The target is a RelE/ParE family toxin from a type II toxin-antitoxin system of Actinomycetes. Its binding site runs from a helix bearing acidic and aromatic side chains to a strand and its neighbouring loops.

Target sequence: MRLVRRFHSEAELEFEAAVDWYDVQQPGLGDDFLQSVEEALEFVLEWPSIAPVVSGWDQEPEVRTQSVARFPYQVHFFLINHELIIVAIAHHRRRPNYWKGRV

Starting minibinder, 82 residues: QEFIEENIAKLPEPFQEPLREALEKGATTMEEAVEAIAKGSGASSSDPKVRADIEKNGEILNAIAEENDEKEVEKLPEAYQQ

This is the structural model for those sequences.
């Protein structure tokens, strides 16, 4: 059975802001970032149990994390009722678990 | 590289050469690594046995992909610093 992805609203805002930020750094870089995030999402939808649980997260639901290729970002997600909920598009330097209120 | 080869050696034998070849051709993502392994094993990733072996070795595969990955700009925009 295939999972359906859904963004938490704050994660969607983070994603859009990061795309814009990379476009400012270099034309076309925002598109590259968007593509890398989409590829990470396609992977976790096909393989939802490979990504490790976020370090130190021992609450239900389990929150797992997937690296975004080329970019210092992680996709944090959890599973519920055949949905994959994206709770964060998190830069490596953000405070740990800043997204915890979204779970 | 030495770290990558050490971790490839921990994988089931049928996975090793297909993954090595994919990395030589520029594979840099988990999706590319998994696809190469499934294709090289003569089955698809939907084959229950191949799928189970891939999931069992997910941490090793993730470590290889992360080591092979070159990251872009790491500077955090000031708006996100807290």

The binder initially meets this site with its third and fourth helices and its C-terminal loop. Each step makes one or more replacements in the working design, meaning the best variant so far. All structures and outcomes here are a structural model's predictions, plausible but untested by experiment.

## Step 1: V50F

As I read the prediction, V50F is a large gain for binding. Neither valine nor phenylalanine at this fourth-helix position touches the target steadily, so direct contact does not explain it. The pose shifts: binder Asn62 and Tyr80 gain hydrogen bonds to target Gln66 and Asp32, and binder Leu76 settles against target Arg70, while binder Val34 and Ser45 leave target Trp47. V50F enters the working design.

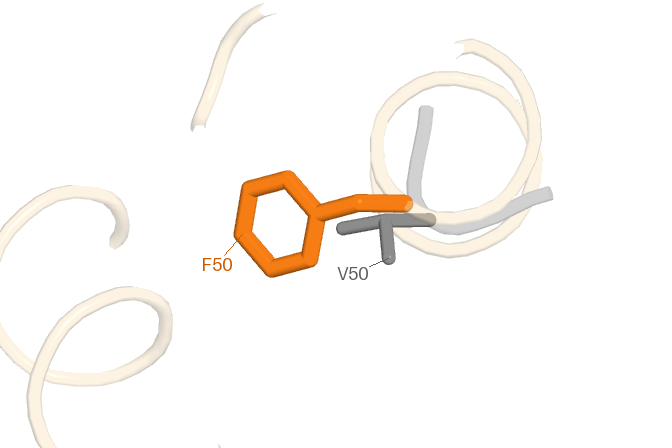
V50F, with the old side chain gray and the new one orange; target residues, blue in close-ups, are too distant to appear here. Throughout, dashed lines are the polar contacts of just the one model drawn; the text follows the consensus of the predictions, so the two can differ.

## Step 2: L76A

Carrying L76A, the binder is predicted to attach far less firmly. Leucine in the C-terminal loop lies against target Arg70, whereas alanine meets target His91 in a shifted pose, and binder Tyr80 loses target Leu29. A methyl group is probably too small to hold the loop as leucine does. Leu76 stays.

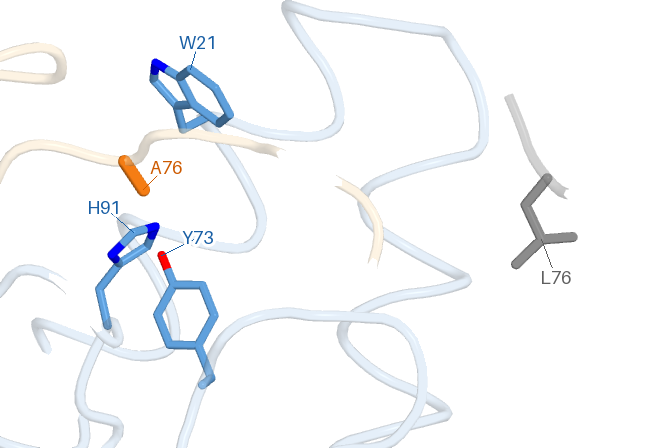
L76A near target Trp21, Tyr73 and His91, with the old binder laid onto the new pose.

## Step 3: R51F

For the R51F variant, the modelled interface binds far worse. Arg51, on the binder's fourth helix, forms a salt bridge with target Glu46, hydrogen-bonds to its backbone and rests on target Trp47. Phenylalanine cannot supply those polar bonds, but with no reliable pose for this variant, the cause remains uncertain. Arg51 stays.

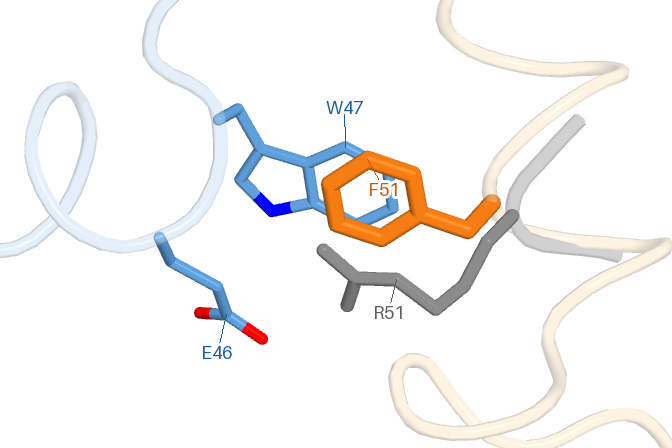
R51F beside target Glu46 and Trp47.

## Step 4: E66Q+D69M

After E66Q+D69M, the computed affinity is much lower. On the fourth helix, Glu66 hydrogen-bonds to target Ser67, while Asp69 touches target Ala69 and bonds to the backbone of target Arg70. In the shifted pose, Gln66 only grazes target Gln74, and Met69 brushes target Ser67, Val68 and Phe71. Lost polar anchoring may be responsible, though this step cannot separate the replacements. Neither is kept.

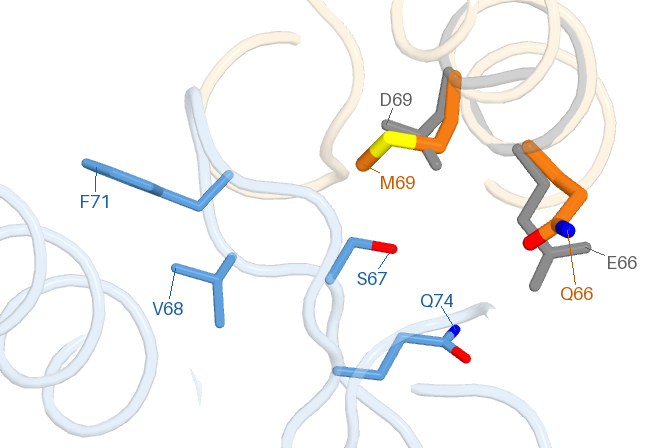
E66Q+D69M near target Ser67, Val68, Phe71 and Gln74, with the old binder laid onto the new pose.

## Step 5: E66K+L76D

Taken as a whole, E66K+L76D is expected to bind far less tightly than the working design. One replacement reverses the charge beside target Ser67, and the other puts a carboxylate where leucine lay against target Arg70. No dependable pose emerges to show which matters more, and both are dropped.

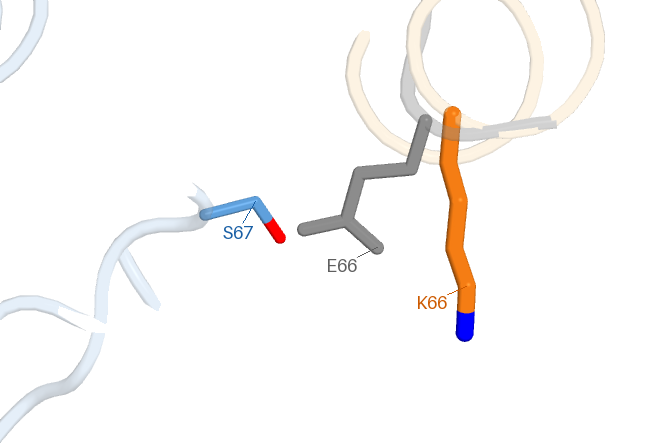
E66K beside target Ser67.

## Step 6: L76Q+Q81E

I read L76Q+Q81E as a predicted loss for binding. The pose shifts, loop position 76 trades target Arg70 for Phe71, and position 81 gives up a faint touch on target Pro72. Binder Tyr80 also loses target Leu29, Asp32 and Phe71, suggesting a less securely seated loop. The working design is unchanged.

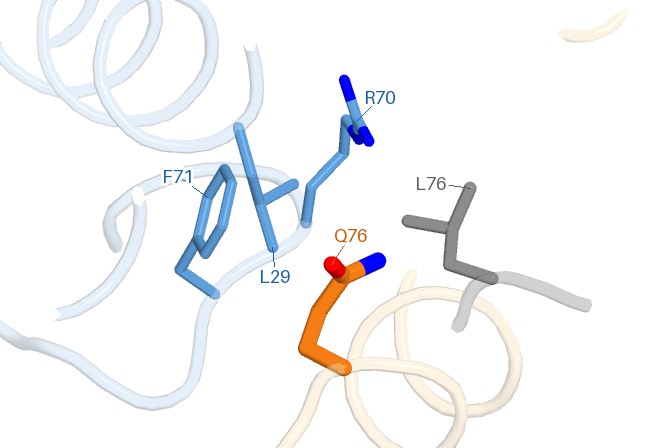
L76Q near target Leu29, Arg70 and Phe71, with the old binder laid onto the new pose.

## Step 7: E66L+V73W

With E66L+V73W, the binder is expected to hold on far less firmly. Leu66 cannot keep glutamate's hydrogen bond to target Ser67. Further along the helix, Trp73 lies against target Phe71 and Pro72, where valine met target Arg70. Binder Asn62 also loses its bond to target Gln66. The new nonpolar contacts apparently fail to compensate, and neither replacement is kept.

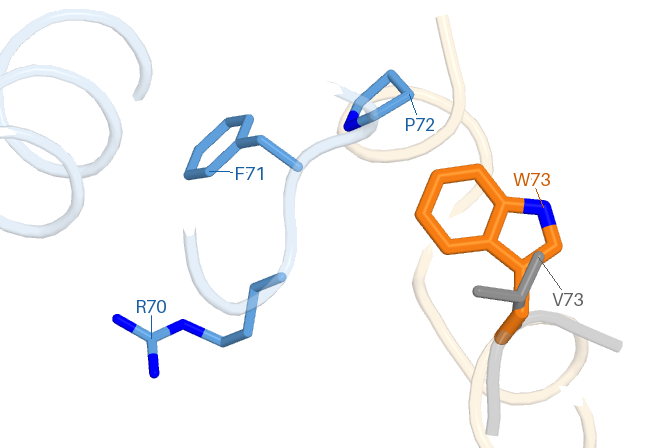
V73W near target Arg70, Phe71 and Pro72, with the old binder laid onto the new pose.

## Step 8: E66Q

For E66Q, the predicted interface binds about as well as before. Glutamine remains against target Ser67 without the hydrogen bond, so that bond and the negative charge seem dispensable. This points to D69M, alone or in combination, as the trouble in step 4. Glu66 stays.

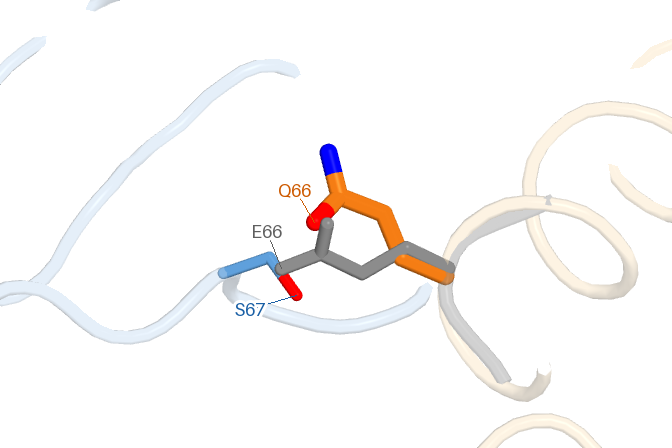
E66Q beside target Ser67.

## Step 9: G58A+D69R

After G58A+D69R, the predicted affinity is higher. Alanine's methyl group settles on target Ile50, which glycine scarcely reached, and alanine generally suits a helix better. Arg69 exchanges aspartate's contacts for packing against target Ser67 and hydrogen bonds to the backbone of target Val68 and Phe71, as suits a long side chain able to donate to carbonyl oxygens. Elsewhere, binder Arg51 loses its salt bridge to target Glu46. Either replacement could account for the gain, and both enter the working design.

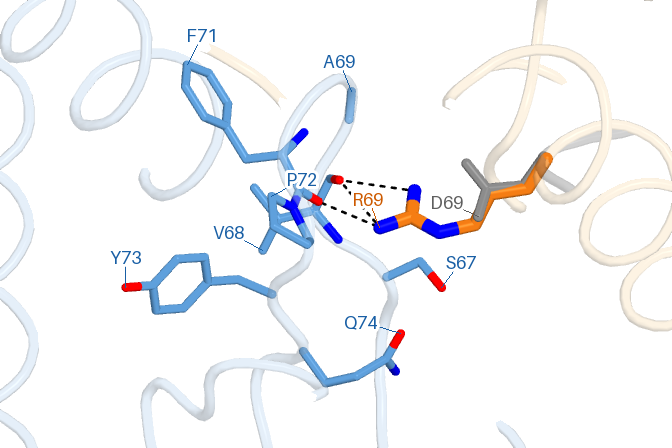
D69R near target Ser67, Val68, Phe71 and their neighbours, with the old binder laid onto the new pose.

## Step 10: V34G

On its own, V34G is predicted to bind far less tightly than the working design. By now Val34, on the third helix, again rests against target Phe43 and Trp47, whereas glycine makes no lasting contact. Removing the side chain probably uncovers this aromatic patch and may also loosen the helix. Val34 stays.

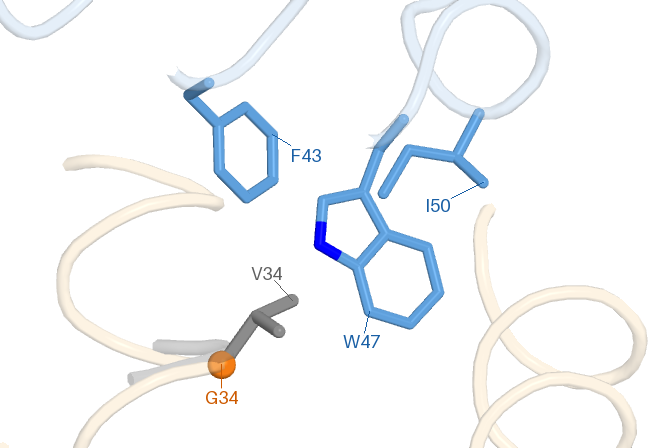
V34G near target Phe43, Trp47 and Ile50.

## Step 11: R69L

The way I see it, R69L is a large loss for modelled binding. Leucine touches target His92, giving up arginine's contact with target Ser67 and its bonds to the backbone of target Val68 and Phe71. Together with the methionine variant, this suggests that position 69 needs a hydrogen-bonding side chain. Arg69 stays.

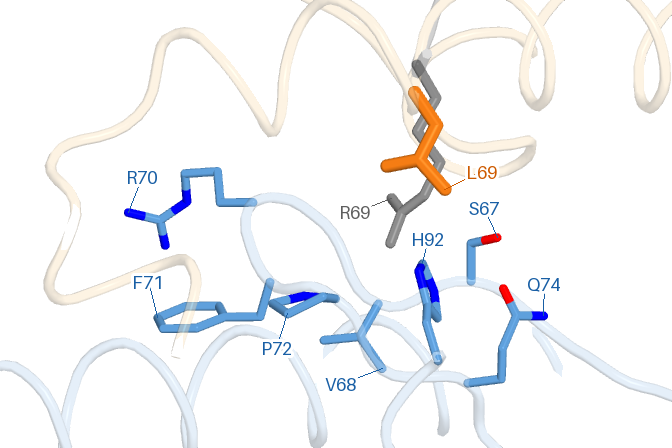
R69L near target Ser67, Val68, Phe71, His92 and their neighbours.

## Step 12: V73L

Carrying V73L, the binder is predicted to attach more firmly. Val73, late in the fourth helix, no longer has a steady partner, but leucine reaches target Arg70. Its extra length probably lets it lie against the nonpolar stem of that arginine. V73L enters the working design.

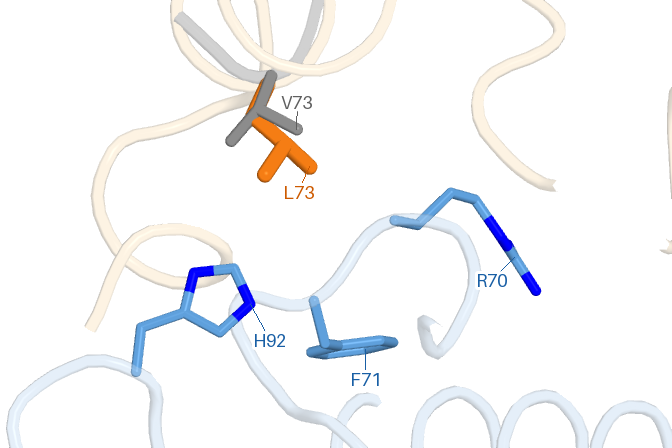
V73L near target Arg70, Phe71 and His92.

## Step 13: R51L

For the R51L variant, the computed interface binds worse. Leucine keeps the contact with target Trp47 but loses the bond to the backbone of target Glu46. Binder Ser45 gains contact with both, and binder Glu55 bonds to target Ser49, yet a purely nonpolar side chain may be a poor neighbour for the target's glutamate. Arg51 stays.

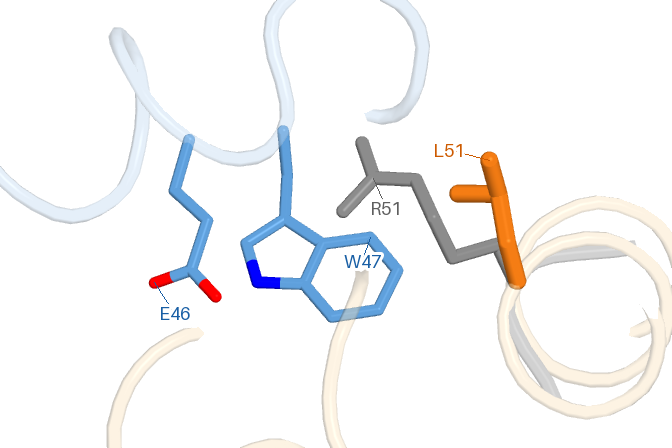
R51L beside target Glu46 and Trp47.

## Step 14: P77L

After P77L, the expected affinity is about the same. Proline in the binder's loop has no steady partner, while leucine reaches target Pro72, His92 and Arg93. However, binder Leu73 leaves target Arg70 and binder Glu55 leaves target Ile50, so gains and losses may cancel. Pro77 stays.

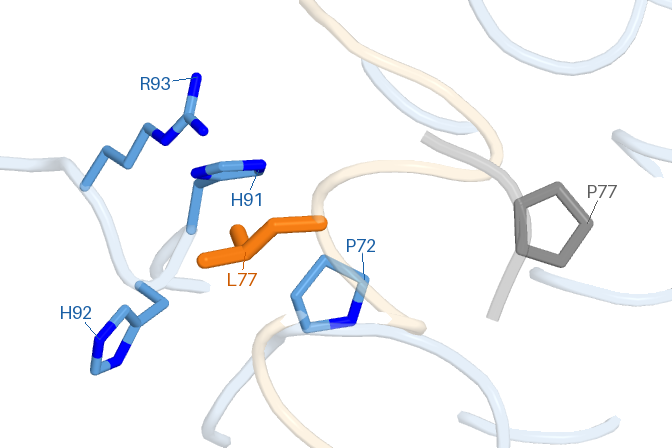
P77L near target Pro72, His91, His92 and Arg93, with the old binder laid onto the new pose.

## Step 15: R51Y

Taken alone, R51Y is predicted to bind about as tightly as the working design. Tyrosine rests on target Trp47 without arginine's bond to the backbone of target Glu46. New contacts from binder Ser45 to target Trp47 and binder Glu55 to target Ser49 also appeared with leucine, so they do not explain why tyrosine fares better. The replacement is not kept.

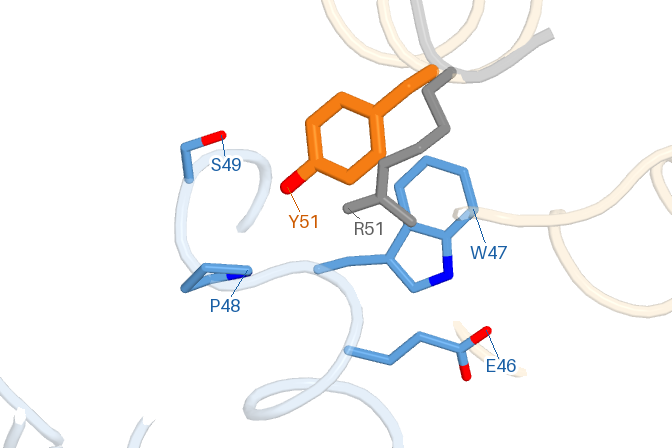
R51Y near target Glu46, Trp47, Pro48 and Ser49.

## Step 16: E31H

To my eye, E31H is essentially a non-event for predicted binding. Histidine on the third helix keeps glutamate's packing against target Glu39 and Phe43 while removing a negative charge close to that target glutamate. The repulsion apparently costs little. Glu31 stays.

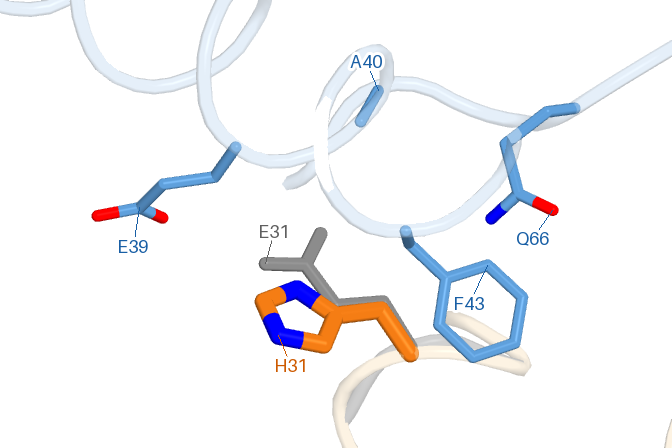
E31H near target Glu39, Ala40, Phe43 and Gln66.

## Step 17: R51K

Carrying R51K, the binder is expected to attach with roughly equal firmness. Lysine keeps the positive charge and the contact with target Trp47, but not the bond to the backbone of target Glu46, which therefore seems optional. Arginine, lysine and tyrosine all combine a packing surface with a polar tip. Lacking that tip may be what hurts leucine and phenylalanine, although phenylalanine was tried in an earlier working design. Arg51 stays.

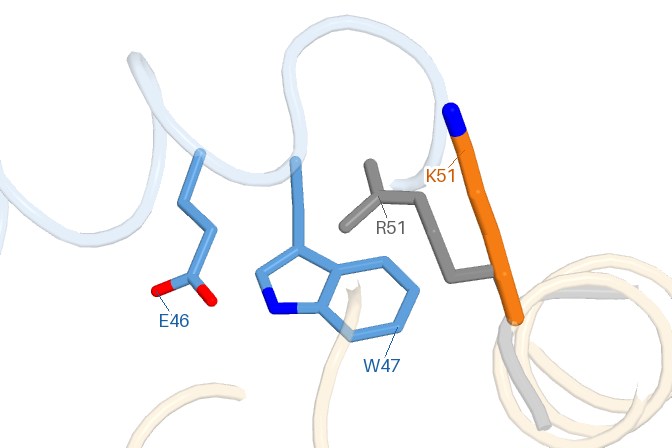
R51K beside target Glu46 and Trp47.

## The resulting design

The best design overall is that of step 12, carrying V50F+G58A+D69R+V73L. It has a confidently modelled interface and is predicted to bind far better than the start.

Final sequence: QEFIEENIAKLPEPFQEPLREALEKGATTMEEAVEAIAKGSGASSSDPKFRADIEKNAEILNAIAEENREKELEKLPEAYQQ

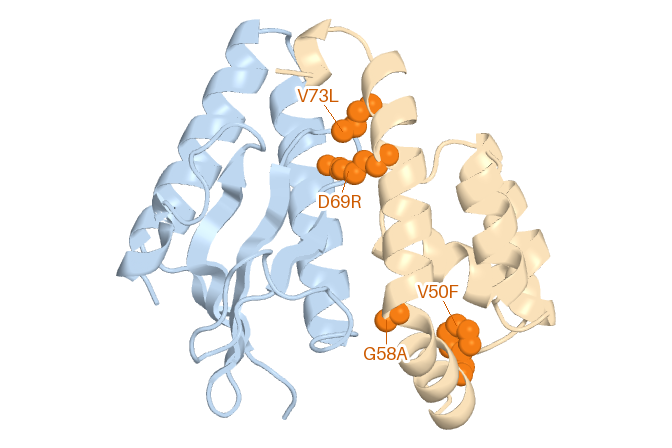
The final complex, with the target pale blue, the binder pale orange and the side chains that differ from the start as orange spheres.

## What this target wants

The predictions favor nonpolar cover over target Phe43, Trp47 and Ile50, supplied by binder Met30, Val34, Ile54 and Ala58, along with Phe50, which reaches the tryptophan in the final complex. Beside this patch, binder position 51 does best with a long or aromatic side chain ending in a polar group.

Along the target's strand and loop, they favor arginine at binder position 69 to bond with the backbone, and leucines at 73 and 76 against target Arg70. Binder Tyr80 extends the interface to target Leu29, Asp32 and Phe71. There is some freedom at binder positions 31, 66 and 77, which tolerate histidine, glutamine and leucine respectively.

The predictions argue against glycine at binder position 34, purely nonpolar side chains at 51 or 69, and alanine at 76. Polar replacements at 76 also look unfavorable, though they were tried only alongside other changes.